The target was a lactoylglutathione lyase-like lyase from Pseudomonas.

Target sequence: MIGYVMIGSNDIKKSRRFYDPLMKFLGAAPKATASDERVAYVPAGGSPVLALTRPYNGEPASAGNGTMIALPVASRSLVEEAYALVLSLGAVDDGAPGVRSDGVNSFYSCYFRDTVGNKLCICHFG

Starting binder: SEEERYEEYAEALFKILKEFKKFLEKILDKIENGEEIDPEEIAKKLKKAFKKYVKVMKKYYDDEDYDEEEARKDFYNFFVKRFILIVKRRRSQ

Modelled complex:
């Protein structure tokens, strides 16, 4: 239902050092413009799911308070592997893998912030 | 090509993280078996692992942009959190 998510970056090369390995782990490959001002991550046979860009209005990128991007994986083990990966890439830990509930569903998830402060989650519904 | 370079970076990093996980599991195996742990041996192996990590990161980045001190802090934080996760997982079994 969501097409893709756009994340603002102040330094595309620095953001790619974080997102290229994470998105490859999740099954998406980077496609950058010639200027390296924008990168889209595209799963095989699919359309973009996440992209990095310098903000259109020319202002510095910042995290949106109360916004979180959840990225699903096929198992609890993959949540733990992704958590280890993002920590090695300099993520700020915001919740180790564990069982959580939103009052309706139960899921296994970890939480972290990227180098700009955007909050992300790797999760497994099951 | 540039696309191939970033794929090689990710694969090299995944390999190092897998090897490092095995190292941490070996330490925990020793603790669970009541074996003595040598802190100097662990520190030596951590320094060696960090050196390997830095070589991978430098190979695929411009050297001028690479902050080795920041990377060292990230690596030690990763070590602590990864070890805690492994311990927690084993205690839940």
């Amino acid at each position: 239902m969501i097409g893709y998510v756009m994340i603002g970056s102040n330094d595309i090369k620095k953001s790619r050092r974080f997102y290229d390995p994470l998105m490859k782990f999740l099954g998406a490959a980077p496609k950058a413009t010639a200027s390296d001002e924008r990168v889209a991550y595209v799963p095989a046979g699919g359309s973009p799911v996440l992209a990095l860009t310098r903000p259109y209005n020319g202002e510095p990128a910042s995290a949106g308070n109360g916004t979180m991007i959840a990225l699903p994986v096929a198992s609890r083990s993959l949540v733990e592997e992704a958590y280890a990966l993002v920590l090695s890439l300099g993520a700020v830990d915001d919740g180790a893998p564990g069982v959580r509930s939103d009052g309706v569903n139960s899921f296994y998830s970890c939480y972290f912030r990227d180098t700009v402060g955007n909050k992300l989650c790797i999760c497994h519904f099951g | 090509s540039e696309e191939e370079r970033y794929e090689e970076y990710a694969e090299a990093l995944f390999k190092i993280l897998k090897e490092f996980k095995k190292f941490l599991e070996k330490i925990l195996d020793k603790i669970e078996n009541g074996e003595e742990i040598d802190p100097e041996e662990i520190a030596k192996k951590l320094k060696k692992a960090f050196k390997k990590y830095v070589k991978v990161m430098k190979k695929y980045y411009d050297d001028e942009d690479y902050d080795e001190e920041e990377a060292r802090k990230d690596f030690y934080n990763f070590f602590v959190k990864r070890f805690i996760l492994i311990v927690k997982r084993r205690r839940s079994q």

All structures and binding effects here are model predictions, and experiments might show something different.

## Mutant 1: Y53F and D74N

On the binder's second helix, Y53 hydrogen-bonded to the backbone of target S88, while D74, on the third, lay against target G90. The pair was predicted to be beneficial and became the reference. F53 still touched target S88 and N74 kept its contact, suggesting that neither the hydroxyl nor the charge was essential.

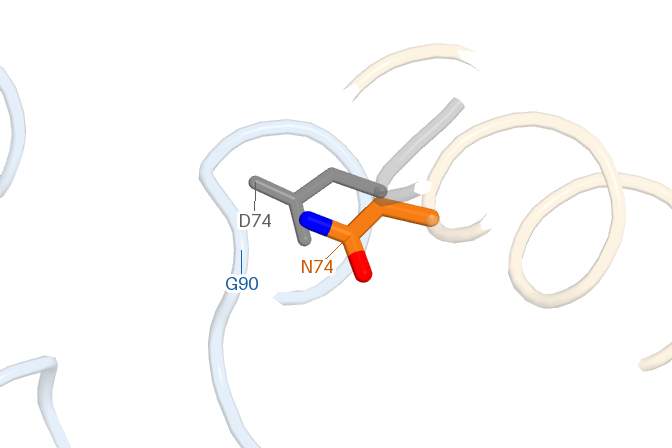
D74N beside target G90, with the old side chain gray, the new one orange and the target blue. Here and below, any dashes link polar atoms that lie close in one sampled model; some don't hold up in repeat predictions, and the text doesn't count them.

## Mutant 2: A10Q and Y61L

A10, on the binder's first helix, touched target K24, and Y61, on the second, rested on target R17. These mutations were predicted to be very harmful. No reliable binding pose emerged, so contacts could not explain why.

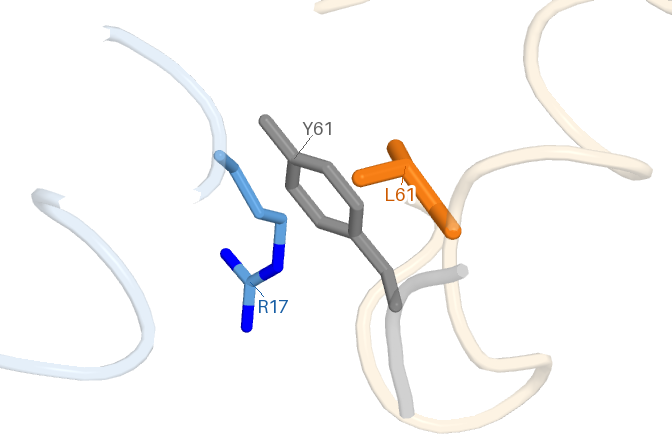
Y61L beside target R17.

## Mutant 3: Y61F and R82Y

Binder Y61 lay on target R17, while third-helix R82 formed a salt bridge with target E81 and touched target A84. Predicted to be helpful, this mutant became the reference. F61 reached target K13, R16 and R17, and binder Y66 also met R17. Y82 retained only the A84 contact. Aromatic packing along those long basic side chains may have outweighed the loss of salt bridges from binder positions 7, 21 and 82.

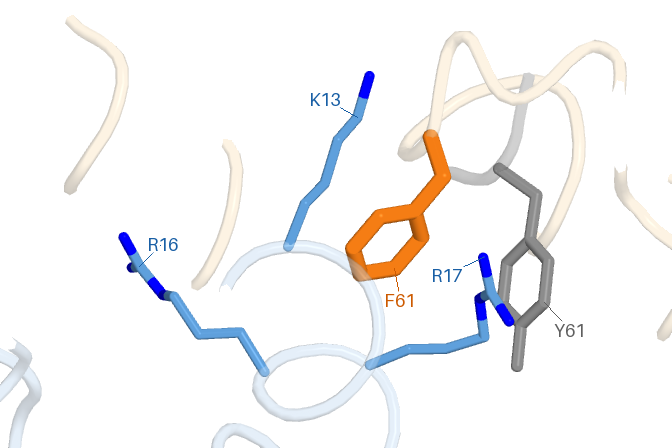
Y61F with target K13, R16 and R17.

## Mutant 4: Y6N and A10K

On the binder's first helix, Y6 touched target D20, and A10 sat against target P21 and K24. The combination was predicted to be strongly deleterious. The binder could not be placed confidently, though a lost ring and a lysine facing target K24 were both plausible liabilities.

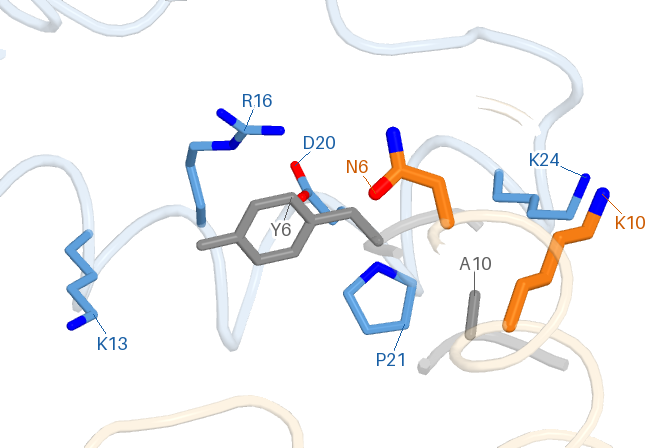
Y6N and A10K laid onto the reference pose, with target K13, R16, D20, P21 and K24.

## Mutant 5: F14Y and L17A

Further along that helix, binder F14 nestled among target P21, K24, F25 and L85, and L17 met target L85 and S88. This mutant was predicted to be highly harmful, with no dependable pose. Burying a hydroxyl or shortening the leucine could each have spoiled a largely nonpolar fit.

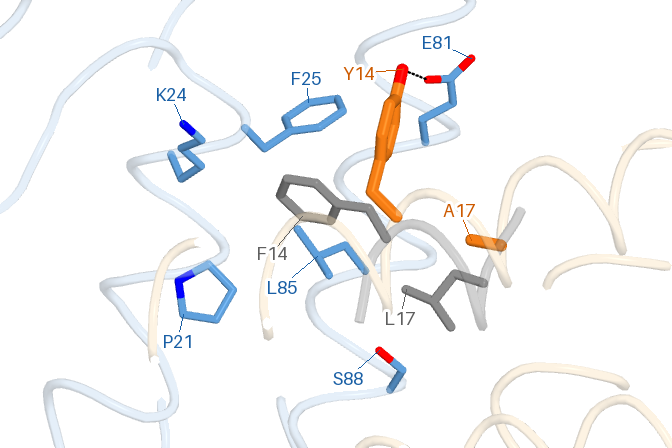
F14Y and L17A with target P21, K24, F25, E81, L85 and S88.

## Mutant 6: A10T and F78Y

Binder A10 touched target P21 and K24, while third-helix F78 covered target A84, L87 and S88. The mutations were predicted to be strongly beneficial, giving a new reference.

T10 added contact with target D20 and a hydrogen bond to target K24, while Y78 kept the same neighbors. Binder E7 and K21 regained salt bridges to target K24 and E81, respectively, and binder Y82 hydrogen-bonded to E81, although binder L13 and F14 lost some packing. Threonine's compact polar side chain seemed to suit its charged surroundings, but neither mutation was tested alone.

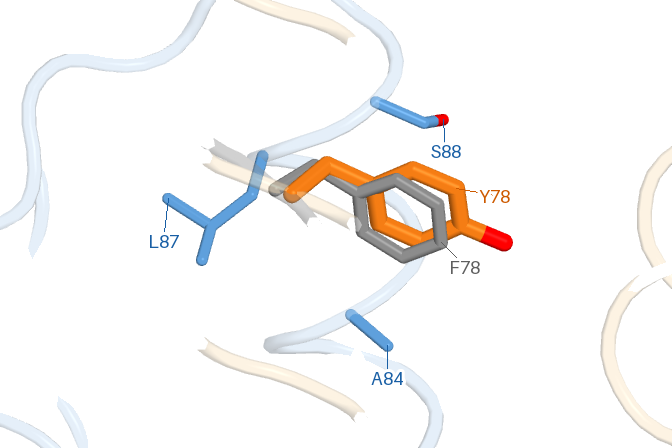
F78Y with target A84, L87 and S88.

## Mutant 7: K21R and Y66W

Binder K21 paired with target E81, and Y66, in a binder loop, leaned on target R17. Together the mutations were predicted to be very deleterious. R21 preserved the salt bridge, but W66 only grazed R17, and binder Y6 traded target D20 and A29 for R16. The larger ring may have fitted poorly.

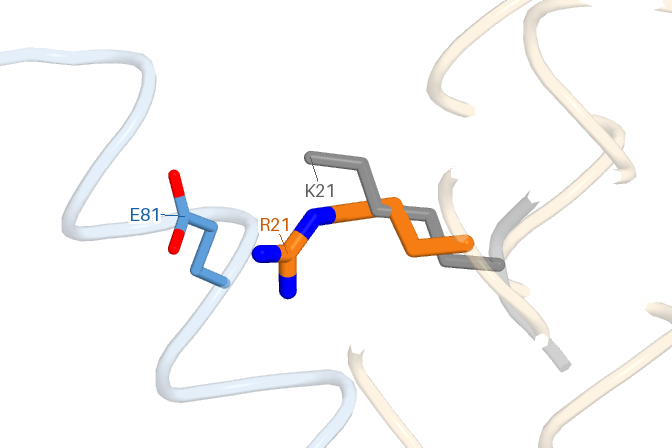
K21R beside target E81.

## Mutant 8: L17M and Y66W

In the reference, binder L17 touched target S88 and Y66 touched target R17. This pairing was predicted to be strongly harmful. M17 met target L85 instead, W66 hardly reached R17, and binder Y6 again moved to target R16, suggesting a less favorable seating of the first helix.

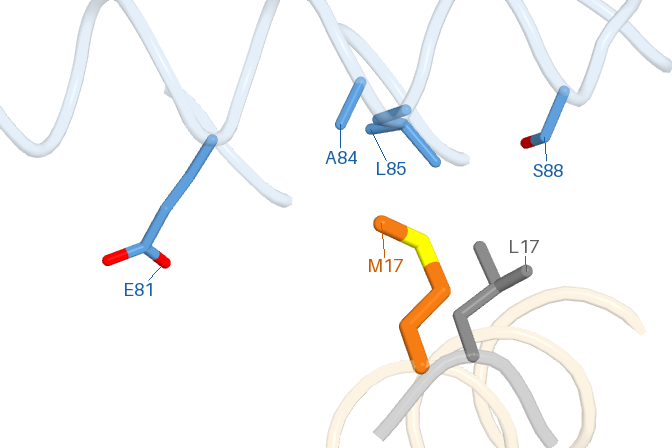
L17M with target E81, A84, L85 and S88.

## Mutant 9: L17M and F75A

Binder L17 rested on target S88, whereas third-helix F75 had no consistent target contact. The predicted effect was highly deleterious. M17 again switched to target L85, with the same Y6 shift, and A75 made no lasting contact. Methionine was a shared suspect, though removing F75 might also have loosened the binder's own fold.

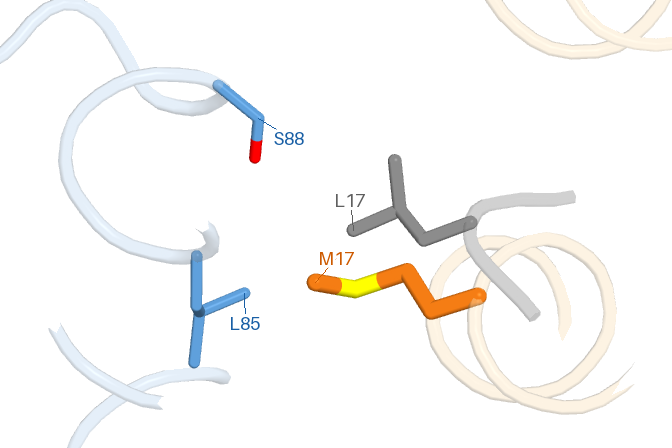
L17M with target L85 and S88.

## Mutant 10: Y6H and D62E

Binder Y6 lay across target D20, A29 and P30, while loop residue D62 brushed target K13. Changing both was predicted to be very harmful. H6 touched target R16 instead, E62 found no stable partner, and binder E7 lost its salt bridge. Histidine may have been too small or polar for tyrosine's site.

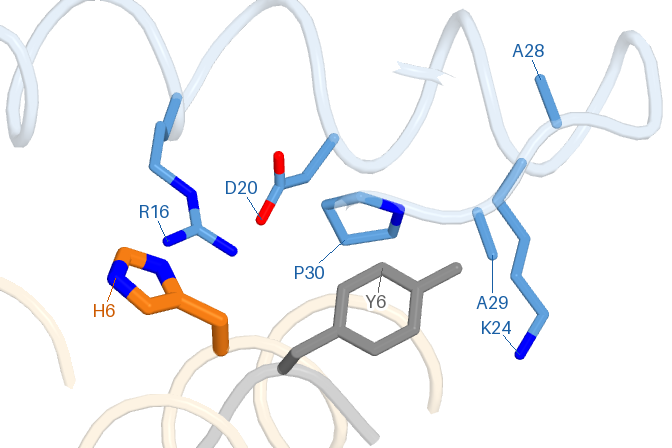
Y6H with target R16, D20, K24, A28, A29 and P30.

## Mutant 11: Y66W and S92A

Binder Y66 contacted target R17, while S92, near the binder's end, had no regular target partner. The mutant was predicted to be deleterious. A92 stayed unengaged and W66 only skimmed R17. Every mutant carrying W66 weakened that contact and fared worse, suggesting a preference for tyrosine, though Y66W never appeared alone.

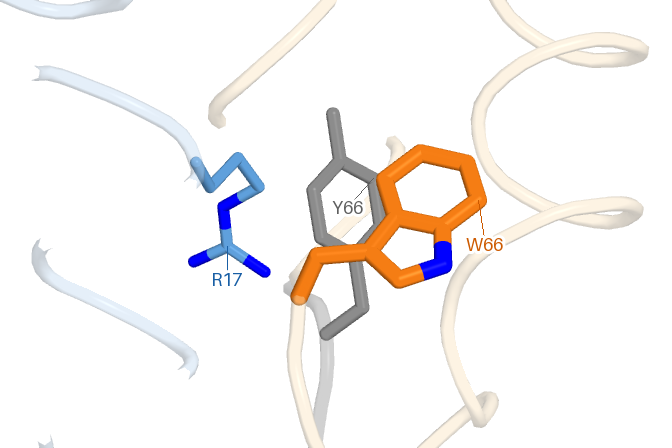
Y66W beside target R17.

## Mutant 12: D62Y and D63E

In the binder's loop, D62 grazed target K13 and D63 formed a salt bridge with target R17. These mutations were predicted to be severely harmful. Y62 remained marginal, E63 lost hold of R17, and binder Y6 shifted to target R16. Since glutamate kept the charge, side-chain length may have mattered.

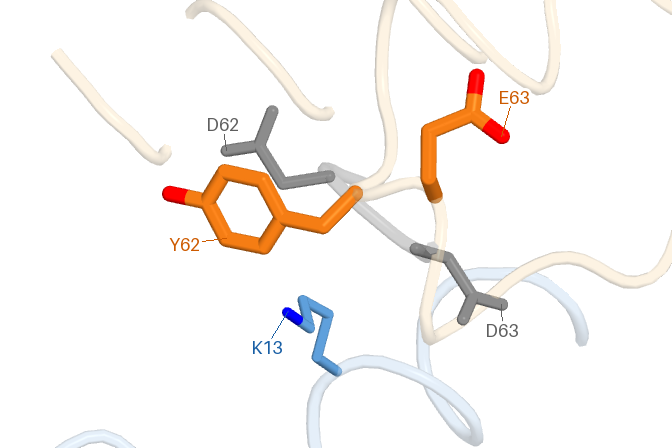
D62Y and D63E near target K13, with the reference binder laid onto the new pose.

## Mutant 13: L13F and Y82F

First-helix L13 touched target P21, while binder Y82 met target A84 and hydrogen-bonded to target E81. The prediction was strongly deleterious. F13 gained target L85 and L89, but binder L17 lost target S88, and F82 kept only A84. Crowding by the new ring or the missing hydroxyl could have outweighed the extra packing.

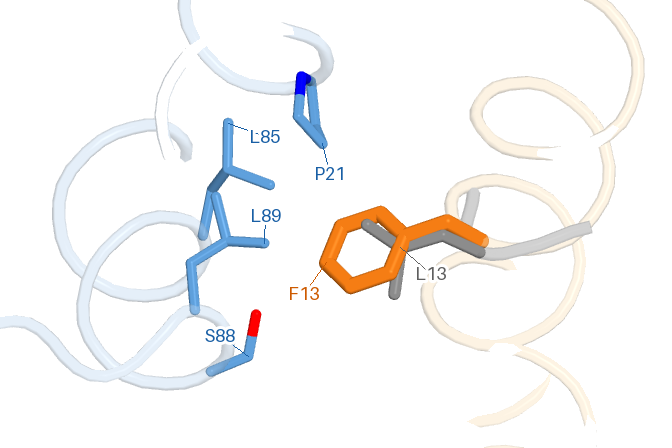
L13F with target P21, L85, S88 and L89.

## Mutant 14: F14D and Y78G

Binder F14 sat against target P21, K24 and L85, and Y78 against target A84, L87 and S88. Removing both rings was predicted to be very harmful. D14 disengaged and G78 scarcely reached its neighbors, probably leaving both nonpolar patches poorly covered.

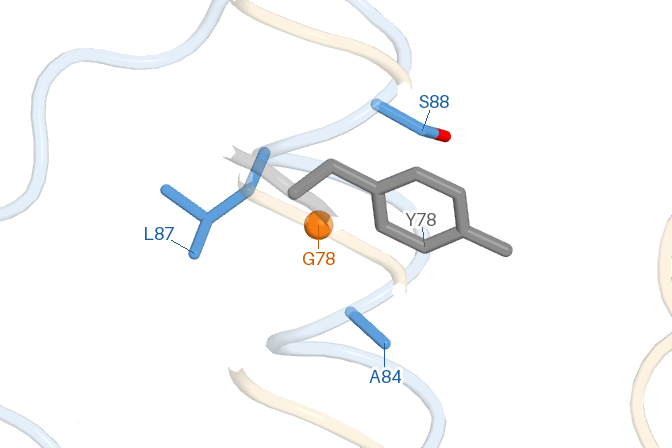
Y78G with target A84, L87 and S88.

## Mutant 15: F14H and L17E

Binder F14 contacted target P21, K24 and L85, with L17 nearby on target S88. The pair was predicted to be highly deleterious. H14 held no consistent contact, while E17 touched target L85 and hydrogen-bonded to S88. That bond apparently could not offset lost packing and a charge beside a leucine.

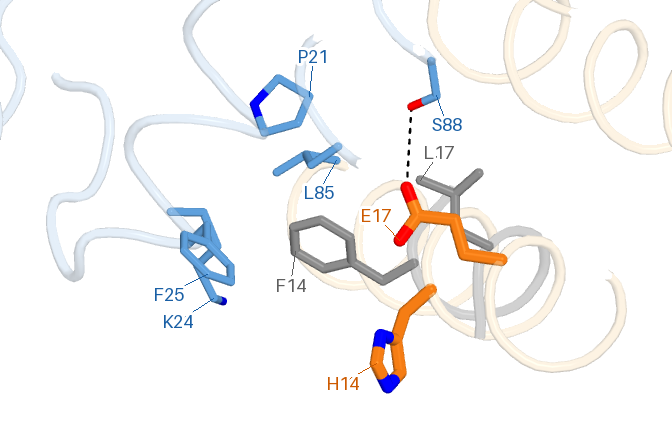
F14H and L17E with target P21, K24, F25, L85 and S88.

## Mutant 16: Y9M and T10S

First-helix Y9 touched target R17 and P21 and hydrogen-bonded to R17's backbone. Binder T10 met target D20, P21 and K24, hydrogen-bonding to the lysine. Replacing them was predicted to be harmful. M9 kept only P21 and S10 only K24, with both hydrogen bonds gone. New bonds from binder Y6 to the target backbone apparently did not compensate.

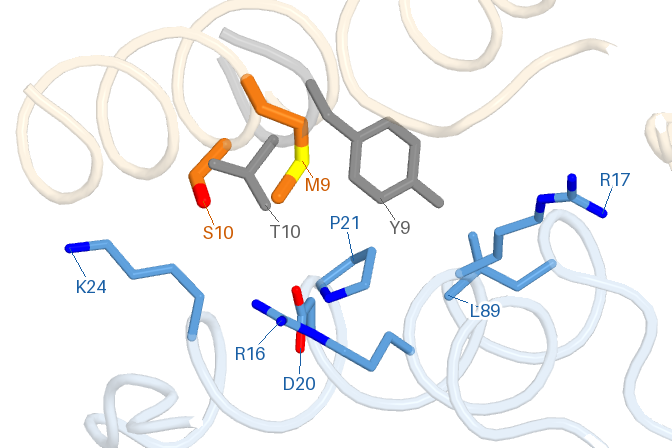
Y9M and T10S with target R16, R17, D20, P21, K24 and L89.

## What the predictions favored

Mutant 6 was the best design, with far better predicted binding than the start. It carried A10T, Y53F, Y61F, D74N, F78Y and R82Y.

Final binder: SEEERYEEYTEALFKILKEFKKFLEKILDKIENGEEIDPEEIAKKLKKAFKKFVKVMKKYFDDEDYDEEEARKNFYNYFVKYFILIVKRRRSQ

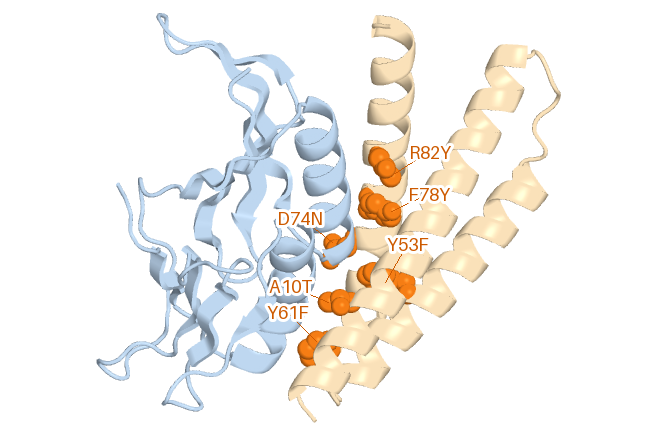
The final complex, with the target pale blue, the binder pale orange and side chains that differ from the start as orange spheres.

On the binder's first helix, the predictions favored nonpolar L13, F14 and L17 across target P21, L85 and S88, tyrosines at 6 and 9, and a compact hydrogen-bonding threonine at 10. Around target R17, they favored the rings of binder F61 and Y66 with the short acid D63. On the third helix, they favored an aromatic at 78 over target A84, L87 and S88, and a tyrosine at 82 reaching target E81. Salt bridges to target R16, K24, E80, E81 and D93 completed the modelled interface.

Because mutations came in pairs, these individual preferences remained inferences. The predictions argued against polar replacements at binder positions 14 and 17, long side chains at 10, and stripping away interface rings. Even conservative-looking swaps such as L17M, D63E and Y66W appeared only in mutants predicted to bind worse.